User: What surface of the terminase small subunit does this nanobody cover?

Target: MKKRKQSKPVYVYRYTLMDVIMASPTQPLPEELRRHQLTRMHGGLEAMEKAPTPTTDDWRVVSDAVNIMETLVNNGPWLDCEGDPVEITDASGLLQDAVTALAMAGKRHKAGGNIRMDGAGIQAVRGVLADYSDLLEALPARTMIKAHRDTERRIHEILAGKKQPHDVTVMKL

Starting nanobody: QLQLVESGGGLVQAGGSMRLSCAASRNKLIKSMGWHRQAPGKQRELVAKIKFGITDYADSVKGRFTISRDNTKNTVYLQMNSLKVEDTAVYYCAARLIGELDLYWGQGTQVTVSS

In silico complex, binder last:
Amino acid sequence: MKKRKQSKPVYVYRYTLMDVIMASPTQPLPEELRRHQLTRMHGGLEAMEKAPTPTTDDWRVVSDAVNIMETLVNNGPWLDCEGDPVEITDASGLLQDAVTALAMAGKRHKAGGNIRMDGAGIQAVRGVLADYSDLLEALPARTMIKAHRDTERRIHEILAGKKQPHDVTVMKL
Amino acid sequence: QLQLVESGGGLVQAGGSMRLSCAASRNKLIKSMGWHRQAPGKQRELVAKIKFGITDYADSVKGRFTISRDNTKNTVYLQMNSLKVEDTAVYYCAARLIGELDLYWGQGTQVTVSS
């Protein structure tokens, strides 16, 4: 039996290998699941921008989205709904800007400071979420679930000290 | 809304070379990019297409034209060598987004090959 007081997972999306096998290779995630992810991620961003006191949970929700996008960009190629290989790129630099902004906010918070991002950071994250929304509708469920599993694995490796983070949004706050 | 901006084109003598470029405005979701051409009185035809490093060429240009893509800039290039008078046409950049069936088109650039 797992301890009841074990630390919360840093990454909230948990998929098994069976989830990959059973997921559609030709159809996106069900609309309800896509809407749930985006509502949660946009809620976190709104709090980071407008709430009087944004929380570390708001930061984590937004960071999860950015970490998934980083996986999609870095771990290609991926299969699309037609079974064709595709590569996702960060041609505009929005993903790197978002990673940097979130990492600096997290580091500042750990040093006792403010977890807010400046306006440029907020806009970069907003752009990343718009791209993520487009990919959720364009990519098959199996591809998205594989990307989530790769993200979870990467996060666990960084937190376990097996990978050296470099401008990443993976940290315990 | 994707915008495609072509550059290059113009007048060249037969046997010469020319390089066309096409930049997409900002979209990480581009599945493929390519070039089509339309000669006077003819229908638009595919010249070259590139999708994840896989290239496809019209038979009439194989061995003479080379398509390449710089994914870091969402830019596609068409190197045209050994140009012939029959290569004279308006060349259009095209792109297909992931999850969409329809192509996006540039405004076209004239290539004229003189003898």

Advisor: It covers an acidic stretch carrying target D80, E82 and D84, the nonpolar P85 and V86 beside it, and a helix face from D131 to A138. Numbering is sequential along each chain, not an antibody scheme. All structures here are predicted, and every binding outcome is computed from them rather than measured.

User: How does F to V at position 52 fare?

Advisor: In CDR2, binder F52 rests against target P77, P85 and E87. The mutation is predicted to be helpful, making this candidate the current lead. Valine trades P77 for V86, while binder N74 reaches target A91 and binder K51 loses its salt bridge to D84. A smaller side chain may fit the strand better.

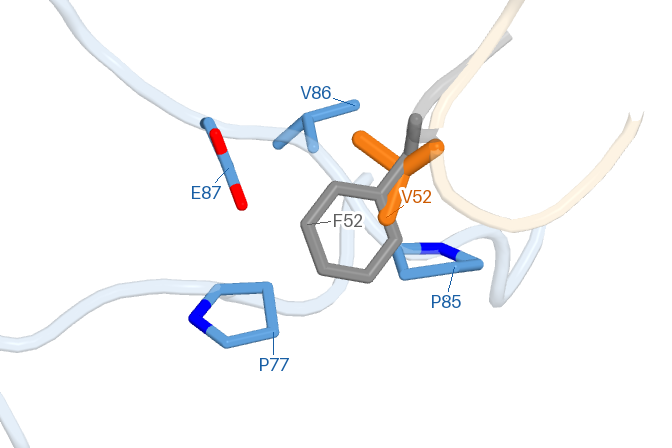
F to V at position 52 near target P77, P85, V86 and E87, with the old side chain gray, the new orange and target residues blue. Dashes in these pictures mark polar contacts in a single prediction; the text follows the consensus of the predictions, so the two can differ.

User: And I to L at position 98?

Advisor: This CDR3 isoleucine touches target V86 and A138. Leucine is predicted to be harmful, so isoleucine stays. Leucine adds target D80 and L139, but binder K31 leaves V86, suggesting that the different branching disturbs nearby packing.

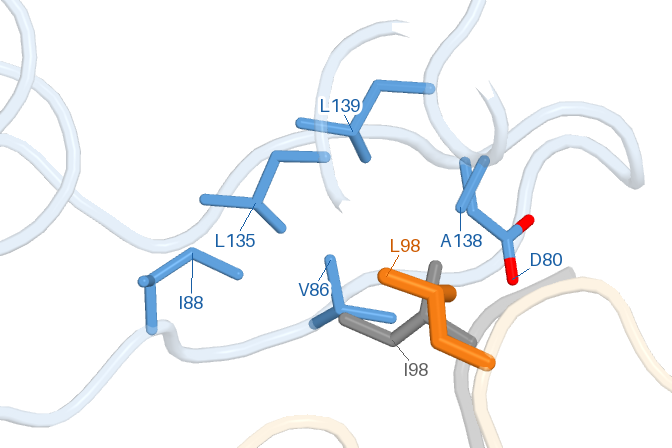
I to L at position 98, with target D80, V86, A138 and L139.

User: What about L to K at position 101?

Advisor: Binder L101 only grazes target E82. Predicted to be helpful, lysine joins the current lead. Its contact is just as faint and doesn't explain the gain, though positive charge may suit the acidic surroundings.

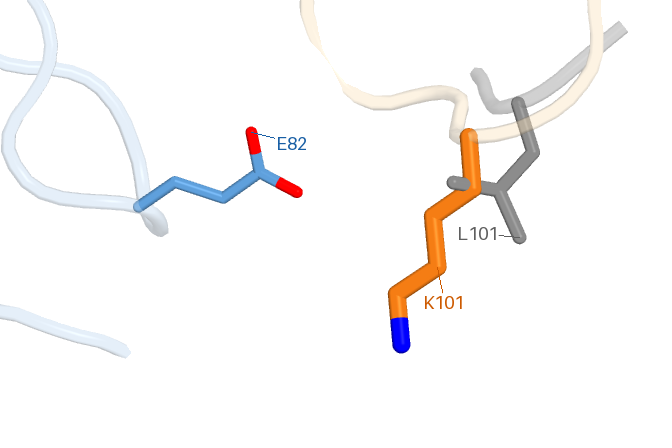
L to K at position 101, beside target E82.

User: V to W at position 52?

Advisor: The valine lies on target P85, V86 and E87. Tryptophan is predicted to be very harmful and is dropped. No reliable binding arrangement emerges, perhaps because the large ring cannot fit.

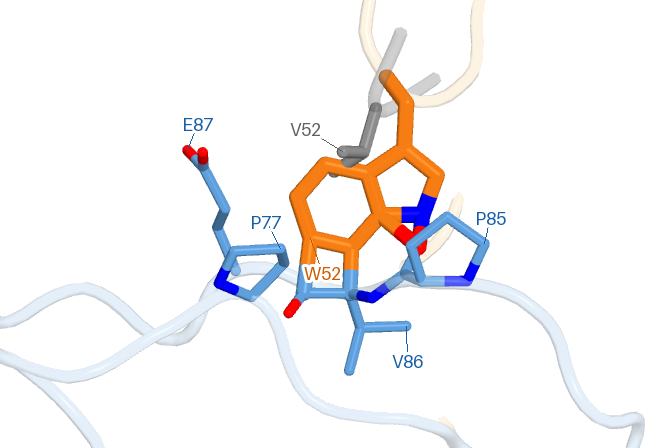
V to W at position 52, with target P77, P85, V86 and E87.

User: K to S at position 28?

Advisor: In the current lead, this CDR1 lysine merely brushes target A91. The mutation is predicted to be helpful and carries forward. Serine hydrogen-bonds to the backbone of target T89 and A91, and binder R26, L29 and I98 gain packing. A short side chain probably lets CDR1 settle closer.

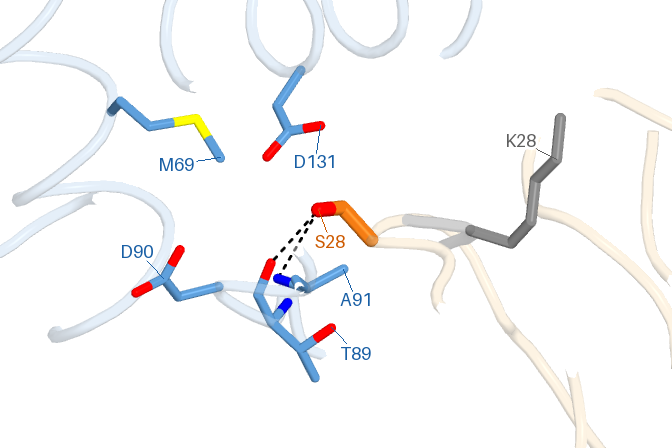
K to S at position 28 near target T89 and A91, with the old binder laid onto the new pose.

User: What does G to L at position 99 do?

Advisor: Binder G99, in CDR3, hardly reaches target A138. Glycine stays, as leucine is predicted to be strongly harmful. It meets target E137 and A138, while binder R26 leaves A91. The loop may need glycine's small size or flexibility.

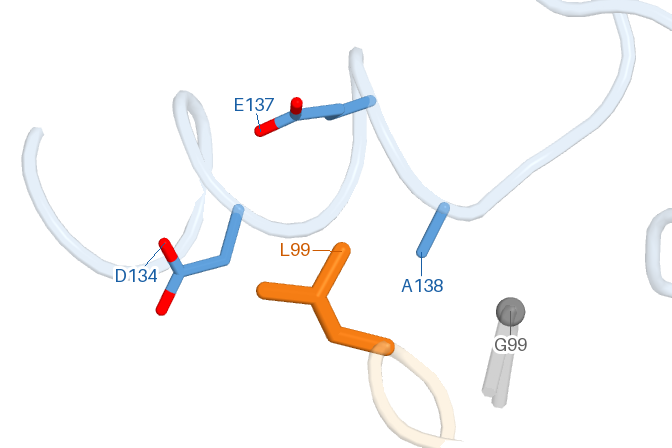
G to L at position 99, with target D134, E137 and A138.

User: S to V at position 28, together with L to M at position 29?

Advisor: Serine bonds to the backbone of target T89 and A91, and leucine contacts target D134 and L135. The pair is predicted to be helpful and enters the current lead. Valine nestles among target I88, T89, D90, D131 and L135, with a backbone-to-backbone hydrogen bond to T89, and methionine adds A138. Binder R26 exchanges target A91 for a D90 salt bridge, an S92 hydrogen bond and L94 packing. Better filling between loop and helix may explain this, though neither mutation can take sole credit.

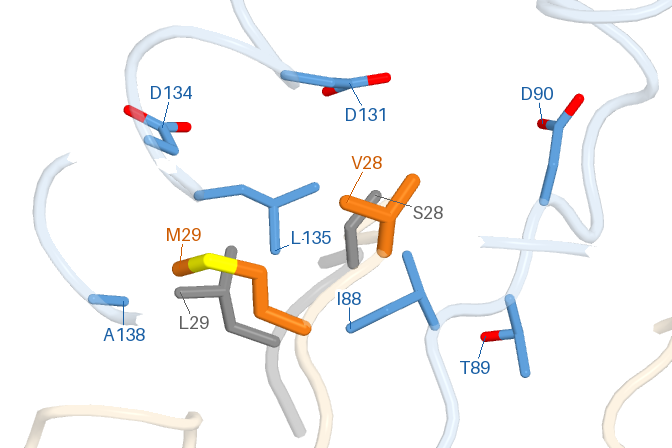
S to V at position 28 and L to M at position 29, with target I88, T89, L135 and A138.

User: V to I at position 52?

Advisor: Valine covers target P85, V86 and E87. Isoleucine is predicted to be harmful and is set aside. It also reaches P77, but binder V28 loses its packing and hydrogen bond with target T89. Even one extra carbon may nudge CDR1 away.

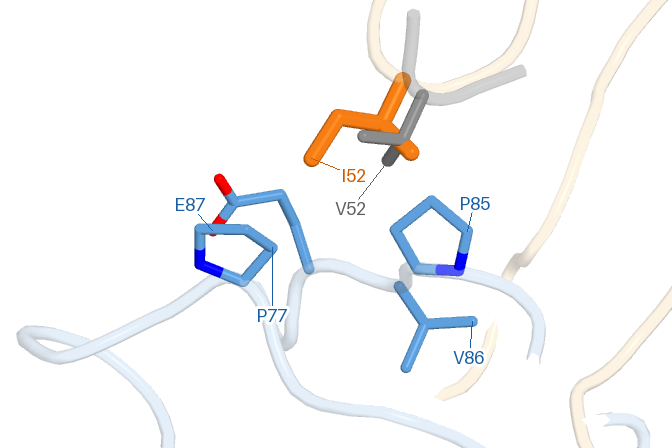
V to I at position 52, with target P77, P85, V86 and E87.

User: V to T at position 28, plus M to L at position 29?

Advisor: Valine sits between the target's T89 loop and the helix, where methionine touches D134, L135 and A138. Together the mutations are predicted to be harmful, so neither is kept. Leucine retains those partners, but threonine loses I88 and D90, and binder R26 loses its D90 salt bridge. A looser hold on the loop is a plausible cause.

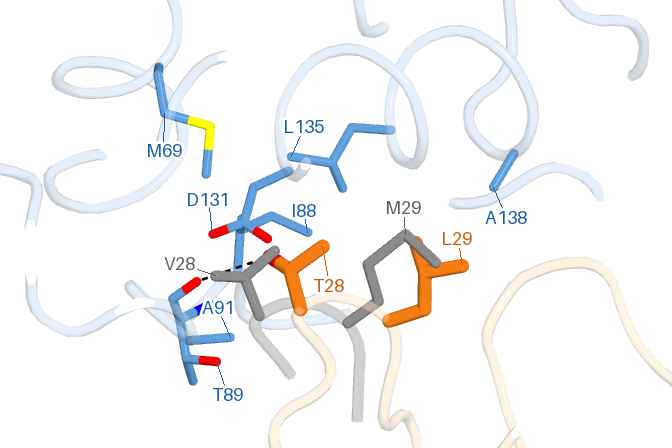
V to T at position 28 and M to L at position 29, with target I88, T89, L135 and A138.

User: And V to T at position 28 alone?

Advisor: Valine contacts target I88, T89, D90, D131 and L135. Alone, the mutation is also predicted to be harmful, and valine remains. Threonine hydrogen-bonds to the T89 backbone but gives up I88, while binder R26 loses its D90 salt bridge and L94 packing. The shapes are similar, so the site seems to prefer a methyl to a hydroxyl.

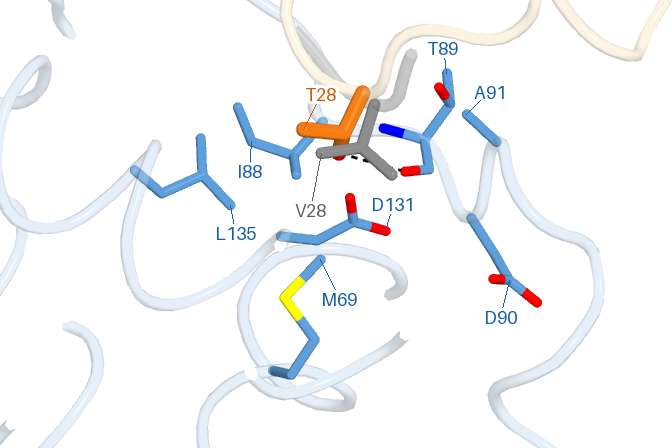
V to T at position 28, with target I88, T89, D131 and L135.

User: How about V to R at position 52?

Advisor: Valine's partners are target P85, V86 and E87. Arginine, predicted to be very harmful, is rejected. It keeps these and adds P77, but forms no salt bridge, and binder V28 comes off target I88 and T89. Bulk apparently outweighs any charge attraction.

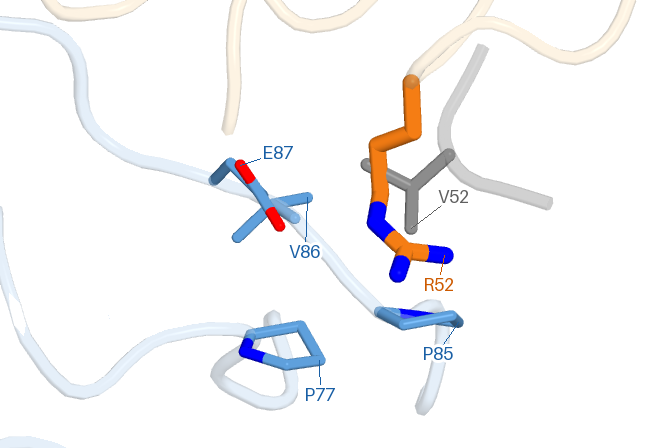
V to R at position 52, with target P77, P85, V86 and E87.

User: R to E at position 96, with L to M at position 97?

Advisor: In CDR3, R96 forms a salt bridge with target E82, while L97 has no consistent partner. The combination is predicted to be strongly harmful, so the current lead stands. Glutamate puts negative charge beside E82, methionine stays unengaged, and CDR1 loses bonds to target T89 and D90. Repulsion is the likely cause, although this candidate doesn't isolate it.

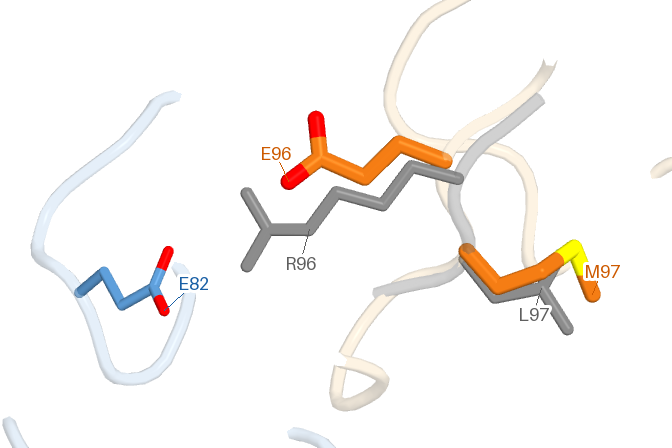
R to E at position 96 and L to M at position 97, with target E82.

User: M to L at position 29, with L to M at position 97?

Advisor: Binder M29 lies along target D134, L135 and A138, and L97 makes no lasting contact. This pair is predicted to be harmful and is discarded. Leucine misses A138, binder M97 finds no partner, and the CDR1 bonds to T89 and D90 disappear. Shorter reach at position 29 may matter, but either mutation could contribute.

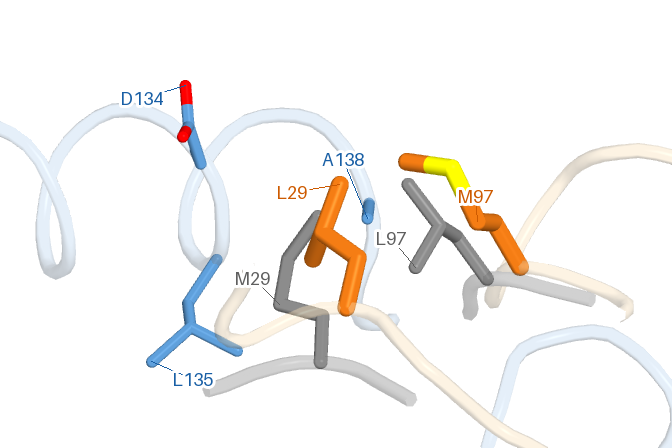
M to L at position 29 and L to M at position 97, with target D134, L135 and A138.

User: M to H at position 29?

Advisor: Methionine spans target D134, L135 and A138. Replacing it is predicted to be harmful, so it stays. The binder shifts, histidine touches target A91 and L135, and binder R26 loses its bonds to D90 and S92. A rigid polar ring probably follows the helix less well than a flexible chain.

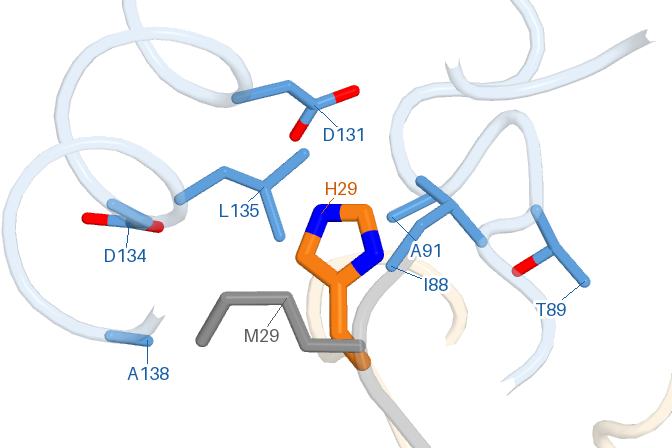
M to H at position 29, with target A91, D134, L135 and A138.

User: R to Q at position 26, with K to S at position 101?

Advisor: Binder R26 forms salt bridges with target D90 and D131, hydrogen-bonds to S92 and leans on L94, while binder K101 skims E82. These mutations are predicted to be very harmful and are not adopted. Neither new residue holds the target, and binder N27 replaces V28 against T89. Losing arginine's network probably matters, though both mutations remove positive charge.

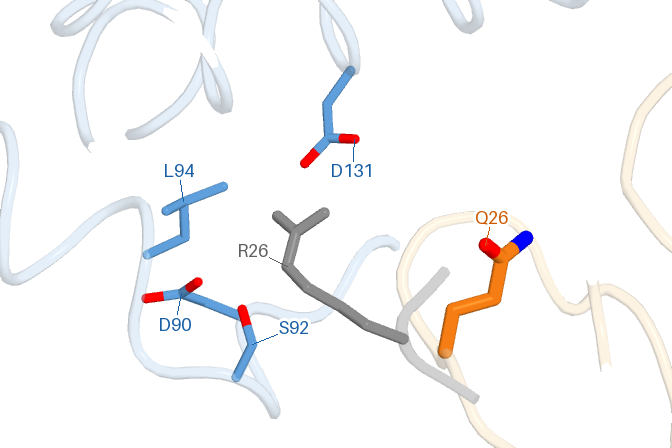
R to Q at position 26, with target D90, S92, L94 and D131.

User: G to W at position 99?

Advisor: Glycine makes only glancing contact with target A138. Tryptophan is predicted to be severely harmful, leaving the current lead unchanged. It presses on D134 and A138, while binder R26 loses D90 and S92. As with leucine, added bulk may displace the binder.

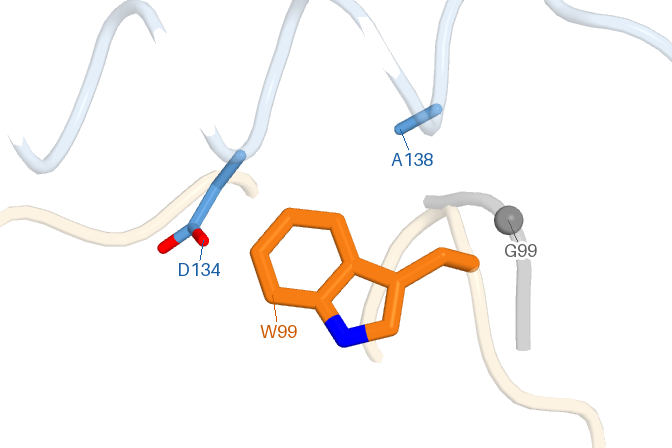
G to W at position 99, with target D134 and A138.

User: K to V at position 31?

Advisor: This CDR1 lysine forms salt bridges with target D80, E82 and D84 and touches V86. Valine is predicted to be very harmful, so lysine is retained. The candidate has no dependable pose, presumably because a short, neutral side chain cannot engage the acidic cluster.

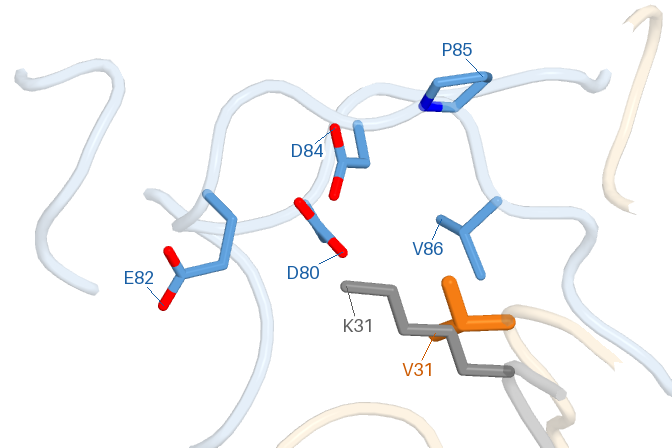
K to V at position 31, with target D80, E82, D84 and V86.

User: Which candidate ranks highest overall?

Advisor: It carries V28, M29, V52 and K101, and is predicted to be far better than the start, with a confidently modelled interface.

Its sequence: QLQLVESGGGLVQAGGSMRLSCAASRNVMIKSMGWHRQAPGKQRELVAKIKVGITDYADSVKGRFTISRDNTKNTVYLQMNSLKVEDTAVYYCAARLIGEKDLYWGQGTQVTVSS

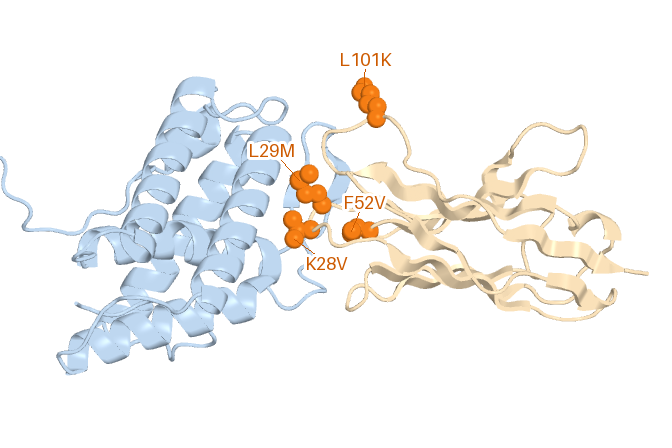
The whole final complex, with the target pale blue, the binder pale orange and side chains that differ from the start as orange spheres.

User: What does this target want from a binder?

Advisor: The predictions favor positive side chains facing both acidic patches: binder K31 and R96 at the cluster around target E82, and binder R26 at target D90 and D131. Lysine is also preferred to leucine at binder position 101, despite little contact.

Between the patches, they favor closely fitted nonpolar residues: binder V28 between loop and helix, M29 along the helix, V52 on the strand, and I98 across target V86 and A138. They argue against anything larger than valine at binder position 52, bulk at 99, threonine at 28, histidine at 29, and removing or reversing the positive charges. Extra local contacts often come at the expense of CDR1's predicted grip on the target loop.